The target is methylthioribose kinase from Enterobacteriaceae.

Target sequence: MAHYQHAPQHTVKIHHFDPELAVMVMEDLSDHRIWRGELINNVYYPQAASQLGEYLAQALFHTSDFYLHPHEKKAQVARFINPEMCEITEDLFFNDPYQVHERNNYPAELEAEVAALRDDASLRLAVASLKHRFFSHAEALLHGDIHSGSIFVAEDSFKAIDAEFGYFGPIGFDIGTAIGNLLLNYCGLPGHLGIRDAAAAREQRLHDIQSLWNTFAERFQSLAAEKTRDAALAYPGYACAFLKKVWNDAIGFCGTELIRRSIGLSHVADIETIQDEAMRHECLRHAIALGKALIVIADRIDSVEELVARVRQYS

Starting minibinder: MKFDLFRTEYQGEKWLLLPPKSLVDAMADDDEVAAFVRSVTKKFDGSMDVSQITVTKEDIYLESGDGN

Structure prediction before any mutation:
Amino acid sequence: MAHYQHAPQHTVKIHHFDPELAVMVMEDLSDHRIWRGELINNVYYPQAASQLGEYLAQALFHTSDFYLHPHEKKAQVARFINPEMCEITEDLFFNDPYQVHERNNYPAELEAEVAALRDDASLRLAVASLKHRFFSHAEALLHGDIHSGSIFVAEDSFKAIDAEFGYFGPIGFDIGTAIGNLLLNYCGLPGHLGIRDAAAAREQRLHDIQSLWNTFAERFQSLAAEKTRDAALAYPGYACAFLKKVWNDAIGFCGTELIRRSIGLSHVADIETIQDEAMRHECLRHAIALGKALIVIADRIDSVEELVARVRQYS
Amino acid sequence: MKFDLFRTEYQGEKWLLLPPKSLVDAMADDDEVAAFVRSVTKKFDGSMDVSQITVTKEDIYLESGDGN
């Protein structure tokens, strides 16, 4: 609902929500499909990633310090404080995968890979820094749960369900988890399609990641040039510098999404539904290795083109 | 959390209704589910005649939230 006013074209219209029963009544999207299922089945929607980028740019810019008056921004931060929901994210993304914990759930065959995460000092320091930014960088009202499993797609339409659990956090968290979900699909595609068909679908996922970031960054800069209300943030070049920070954060948070979905409490169908057990384990190893690498080298990946090159290298 | 999807229709107007799958699975039968879906649909427009609300279950589900 909070994002609907800023991105109505790409946010699902909710007519009624019953918080006691957790039931939603929404606009008729029965002519749409759920994006995660389509990606698993190799059904390509060439505009969906750029539409996600547009949605994020509109929703995040209009709730940022670039646009909101500081008094209103601080009031909104206080309004959206949700410590119990933040604690869930804090545990699942930044704590559990890096310690022995009962919420972790992974095949015994991967114990060596998971144990290595706990013993990697460079990784642990990078994760601590990401958690610290999650605590402290109240940059915009996040969706907080953006992933392909909660997005409706059709040929000319993209609609995300506006998260009821929004809070003010680092913009790169939403960008990073969106990219991370596309990379989870990337890692799992050989298990669903076989190696030959997976290669073409993997290139589509890499193109989607480029489309997502390029659309988001271009649109955010355009909005910033037109609509920034703060005199200091309006100084020429600042929005570009800020997006470099957003990108760096996004790579790190992307890595945390890859890892937590592979070994943590909540898995994704992109890997979980692979029938061949040996292949499923190899896809999990791929996602863990990629996630670890992205967290450790996030400050050295300066462009989406470099990200794509590194992802291919880890294939 | 998984949500079942039901399409509801009344006098040419259409909506999707998303109950938690666990709530739907706890109901006794399809008739109880349909009655529940109609009752929730009527809550946002009390003028509806409940007996004329059409309910169709979609063969897909939605996932939302990290505690799924």

All structures and outcomes here are computed predictions, and none has been tested experimentally.

## Mutant 1: Arg7Lys/Leu16Glu/Phe44Met

In the starting binder, Arg7 grazes target Asp28 and Ser30, Leu16 lies against target Met26, Asp28 and Leu29, and Phe44 meets target His16 and Val25. The predicted effect is negative, so the start remains the incumbent, the best design so far. The mutant cannot be placed reliably on the target. A charge beside nonpolar Met26 and Leu29 is a plausible cause, though no change is isolated.

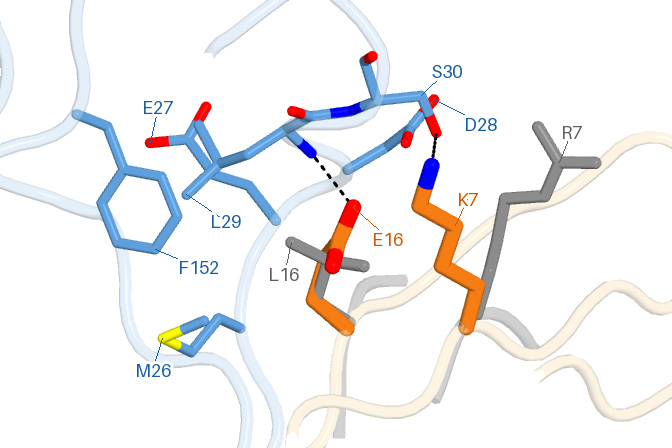
Leu16Glu and Arg7Lys near target Met26, Asp28, Leu29 and Ser30, with old side chains gray, new ones orange and target residues blue. Dashes in these pictures mark polar contacts in a single prediction; some don't hold up in repeat predictions, and the text doesn't count them.

## Mutant 2: Phe3Trp/Tyr61Gly/Glu63Gln

Binder Phe3 rests on target Met24, while Tyr61 skims target Ile34 and Glu63 skims target Gly149. The combination is predicted to be neutral and is dropped. Trp3 hydrogen-bonds to the backbone of target Ala22, and Gln63 to target Arg36 and Gly149, but packing lost by three binder leucines may offset this.

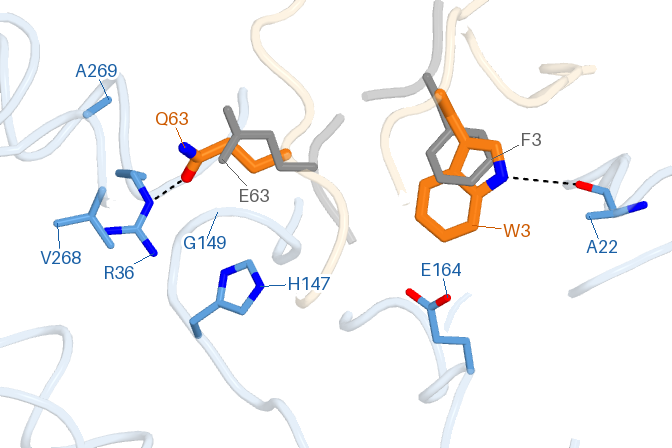
Glu63Gln and Phe3Trp with target Ala22, Arg36, His147 and Gly149.

## Mutant 3: Arg7Lys/Leu18Gln

Binder Arg7 hardly reaches the target, whereas Leu18 contacts target Met24 and Met26. The pair is expected to enhance affinity and is carried forward. Lys7 forms a salt bridge with target Asp28 and a hydrogen bond with Ser30. These may outweigh the packing lost at Gln18, which keeps only its backbone bond to Met24.

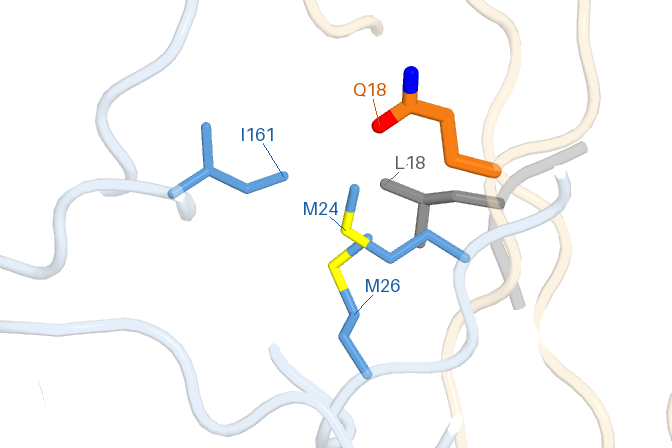
Leu18Gln beside target Met24, Met26 and Ile161.

## Mutant 4: Lys7Leu

This change removes the binder amine that engages target Asp28 and Ser30. Predicted affinity is essentially unchanged, and Lys7 stays. Leu7 simply leans on Ser30, which suggests that those polar bonds are dispensable and cautions against crediting them for the previous gain.

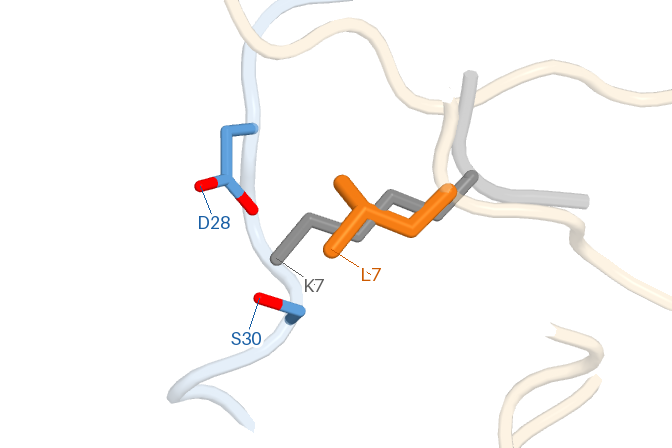
Lys7Leu beside target Asp28 and Ser30.

## Mutant 5: Trp15Phe

Trp15, on the binder's second strand, sits against target His15 and Val25. The change is predicted to stabilize the complex and joins the incumbent. Phe15 touches the same residues, so its contacts do not explain the gain. Small shifts elsewhere may contribute, including a new salt bridge from binder Lys43 to target Glu20.

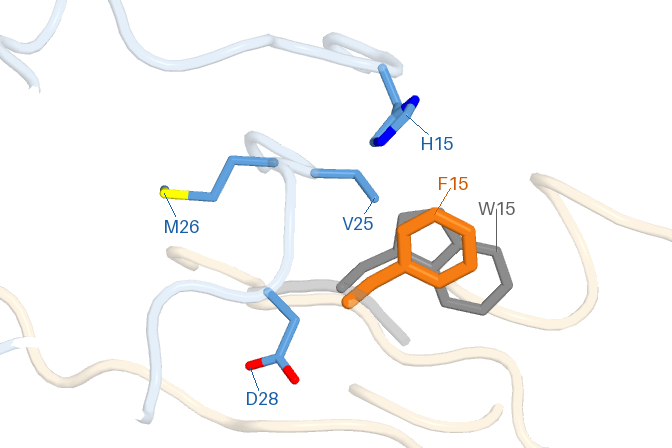
Trp15Phe with target His15 and Val25.

## Mutant 6: Glu63Ile

In the incumbent, Glu63 on the fourth strand makes a salt bridge with target Arg36 and a backbone bond with Gly149. The predicted effect is strongly negative. Ile63 preserves the packing and backbone bond but offers the arginine no polar partner, a likely cost that glutamine avoids in mutant 2. Binder Gly65 also loses its bond to target Asp145.

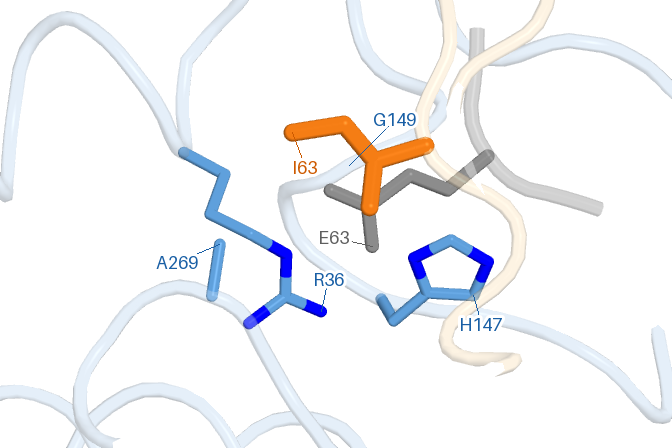
Glu63Ile near target Arg36, His147 and Gly149.

## Mutant 7: Ile60Gln

Ile60, in a binder loop, nestles against target Arg33, Ile34 and Phe152. The change is predicted to be beneficial and is kept. Gln60 still contacts Arg33 and Ile34, and adds hydrogen bonds to target Arg33 and the backbone of His32 and Ile34. Its amide probably satisfies polar groups that a hydrocarbon cannot.

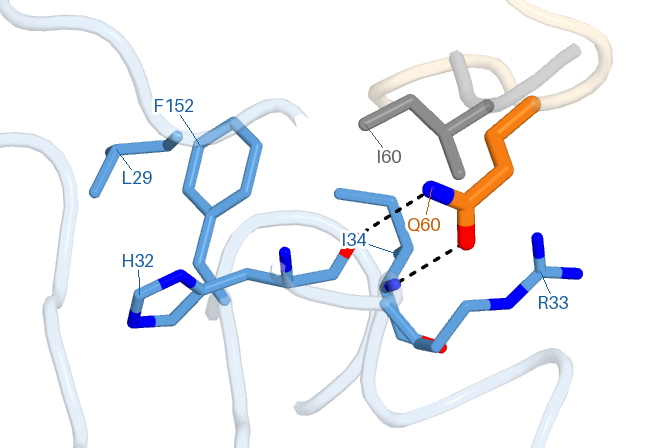
Ile60Gln among target His32, Arg33, Ile34 and Phe152.

## Mutant 8: Phe44Gly/Gln60Asp

Phe44, on the binder's second helix, covers target His15 and His16, while Gln60 holds the bonds just described. Together the changes are expected to reduce affinity. Gly44 scarcely reaches the histidines, and Asp60 trades the amide's network for a salt bridge with target Arg33. Either loss could be responsible.

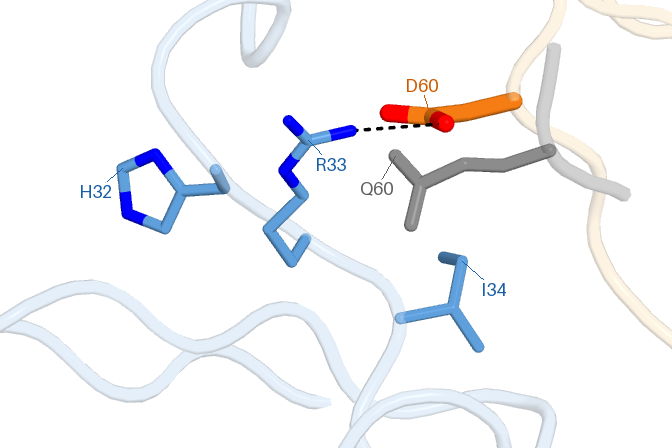
Gln60Asp with target His32, Arg33 and Ile34.

## Mutant 9: Asp66Tyr

Asp66, in the binder's tail, touches target Leu92 and pairs with Arg260 and Arg261, but lies near the target's like-charged Asp145. The predicted effect is positive, making this the incumbent. Tyr66 settles against target Ile88, Thr89 and Phe93, and hydrogen-bonds to Thr89 and the Gly144 backbone. Aromatic packing, an anchored hydroxyl and relief of repulsion apparently outweigh the lost salt bridges.

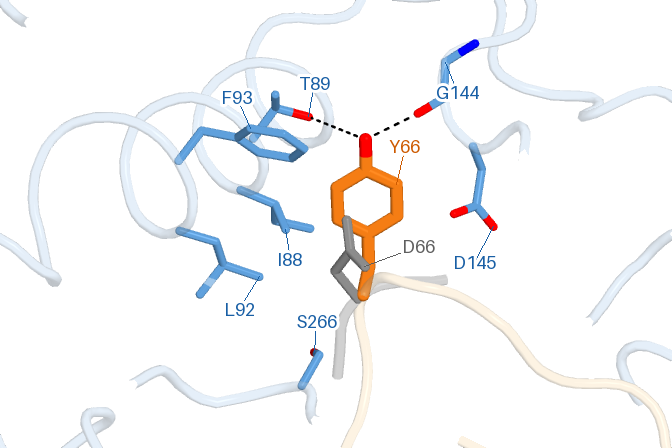
Asp66Tyr among target Ile88, Thr89, Phe93, Gly144 and Asp145.

## Mutant 10: Phe15Trp

Binder Phe15, which contacts target His15 and Val25, reverts to tryptophan. This is predicted to destabilize the complex, in agreement with mutant 5. Trp15 has the same partners, but binder Gln18 loses a hydrogen bond to the backbone of target Met24, so the larger ring may nudge the strand.

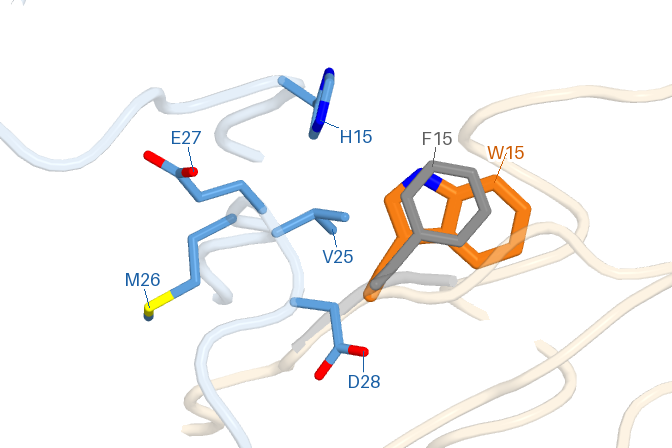
Phe15Trp beside target His15 and Val25.

## Mutant 11: Lys43Arg/Ser64Glu

Binder Lys43 touches target His16 and forms a salt bridge with Asp18, while Ser64 brushes target Asp145 and His147. The pair is predicted to be deleterious. Both new residues keep those contacts, but binder Gly65 loses its bond to His147, and Tyr66 its packing against target Thr89. An added negative charge near Asp145 may unsettle the tail.

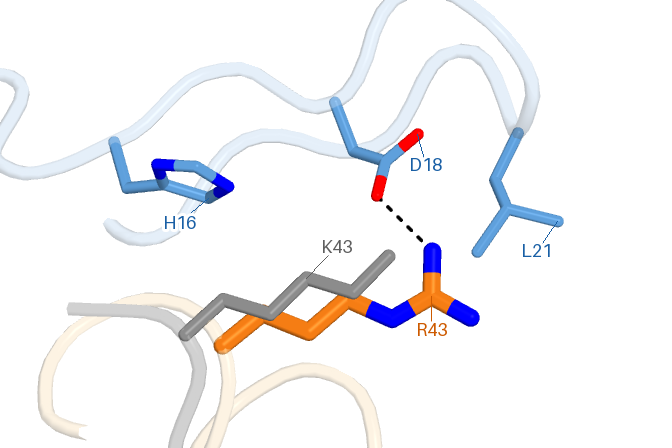
Lys43Arg near target His16, Asp18 and Leu21.

## Mutant 12: Leu17Phe/Thr41Val/Gly67Asp

Binder Leu17 lies across target Val23 and Val25, Thr41 just reaches Val25, and the Gly67 backbone bonds to target Ser266. Affinity is expected to fall. Phe17 and Asp67 retain the old contacts, while Val41 has no consistent partner. Contacts shift around binder Gln18, perhaps because its neighbor is bulkier, but the cause is unclear.

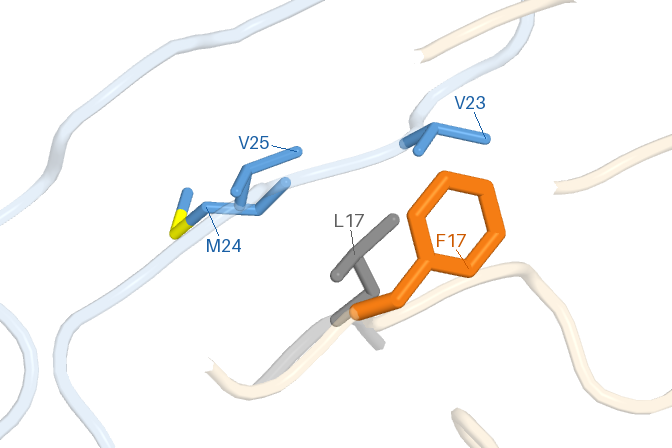
Leu17Phe with target Val23, Met24 and Val25.

## Mutant 13: Phe3Asp

Phe3, on the binder's first strand, now makes only glancing contact with target Ala22. The change is predicted to destabilize the complex severely. Asp3 finds no lasting partner, and binder Leu17 and Gln18 both lose contact with target Val23. The ring may support the binder's own sheet, a role that tryptophan could also fill in mutant 2.

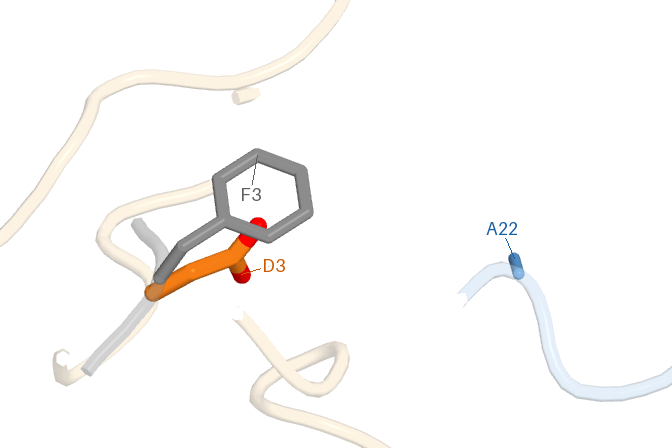
Phe3Asp near target Ala22.

## Mutant 14: Phe15Trp/Pro19Ala/Phe44Val

Binder Phe15 and Phe44 share target His15 and Val25, with Phe44 also reaching target His16, and Pro19 rests on target Val23. The trio is predicted to be beneficial, and all three changes are adopted. Trp15 and Val44 both contact His15 and Val25. Ala19 only skims Val23, which binder Phe36 now meets. Since tryptophan alone is unfavorable in mutant 10, context matters: the smaller Val44 may make room for it, though no mutant tests that pair alone.

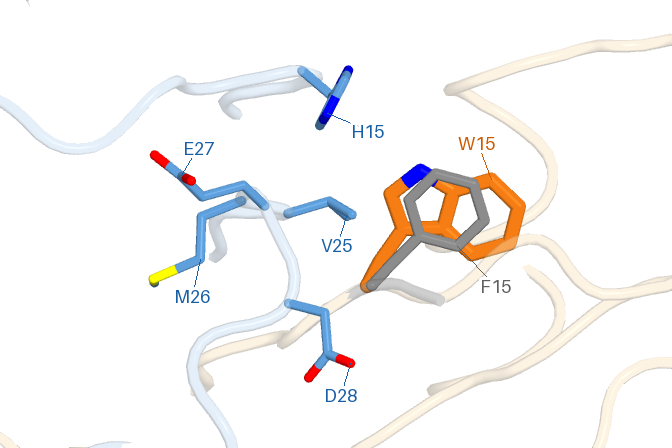
Phe15Trp with target His15, Val25, Met26 and Asp28.

## Mutant 15: Tyr61Leu/Gly65Glu

Binder Tyr61 lightly touches target Ile34, Gly149 and Ala269, while the Gly65 backbone bonds to target Asp145, His147, Arg260 and Ser266. Here the predicted effect is negative. Leu61 remains peripheral. Glu65 gains salt bridges with target Arg260 and Arg261 but presses against like-charged Asp145, the only partner its backbone keeps. Binder Tyr66 also loses its hydrogen bond to target Thr89, suggesting that the added side chain displaces the tail.

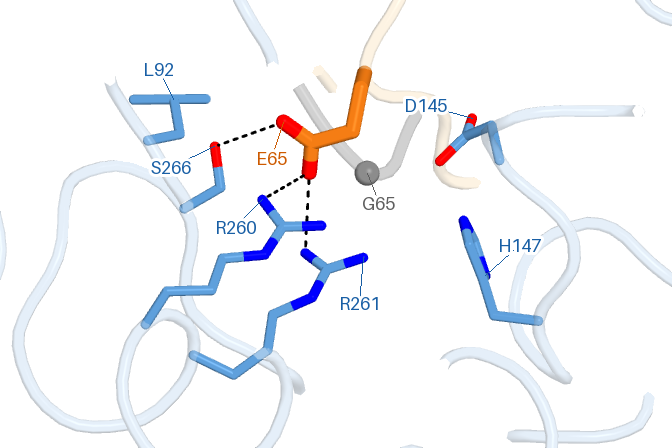
Gly65Glu among target Asp145, His147, Arg260, Arg261 and Ser266.

## Mutant 16: Leu16Met/Thr41Phe

Binder Leu16 fits against target Met26, Leu29 and Phe152, and Thr41 grazes target Val25. The predicted effect is neutral, so the incumbent stands. Met16 keeps those partners and adds target Ser30, while Phe41 rests on Val25. Contacts lost by binder Phe3, Lys7 and Val44 may cancel these additions.

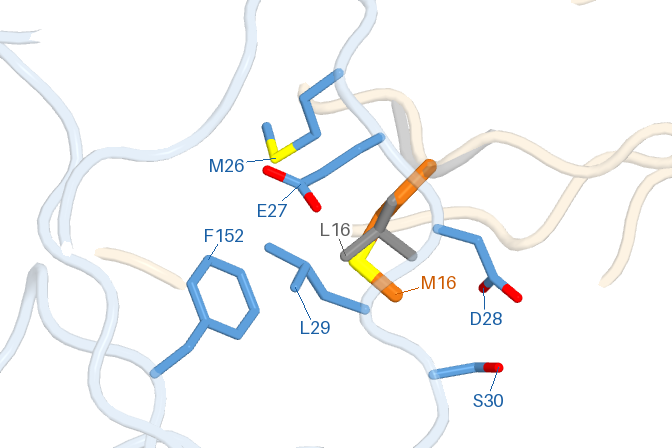
Leu16Met beside target Met26, Leu29, Ser30 and Phe152.

## What the target wants

The best design is mutant 14, with a predicted interface far better than the start's. It carries Arg7Lys/Leu18Gln/Pro19Ala/Phe44Val/Ile60Gln/Asp66Tyr, with position 15 back at tryptophan.

Final sequence: MKFDLFKTEYQGEKWLLQAPKSLVDAMADDDEVAAFVRSVTKKVDGSMDVSQITVTKEDQYLESGYGN

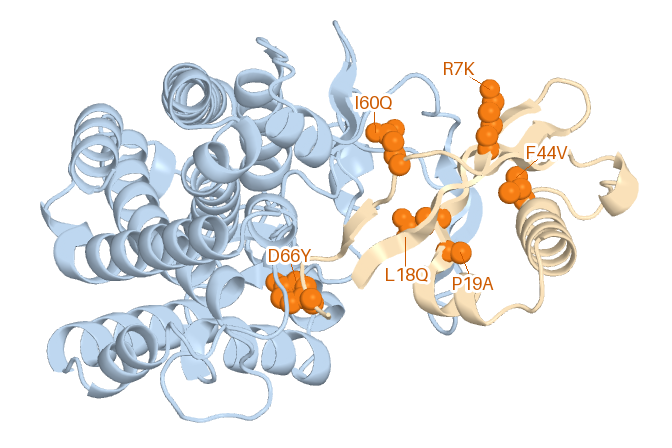
The final complex, with the target pale blue, the binder pale orange and side chains that differ from the start as orange spheres.

The predictions favor a binder whose second strand pairs with the backbone of target Met24 and Met26, with nonpolar side chains such as leucine at binder positions 16 and 17. An aromatic residue at 15 covers target His15 and Val25 together with a nonpolar residue at 44, and the preferred ring size depends on context. An aromatic at position 3 appears important despite making little direct contact.

Farther along the binder, they favor glutamine at 60 for the target backbone around Arg33, and a polar partner for target Arg36 at 63. Binder Leu62, never varied, supplies packing against target Ile34, Phe152 and Ile161. In the tail, glycine at 65 bonds through its backbone, and tyrosine at 66 combines packing with hydrogen bonding.

Mutants with acidic residues at binder positions 3, 16 or 60, or at 64 to 66 near target Asp145, are predicted to fare worse, although only positions 3 and 66 are tested alone. Avoid pursuing a salt bridge at the expense of packing and backbone hydrogen bonds.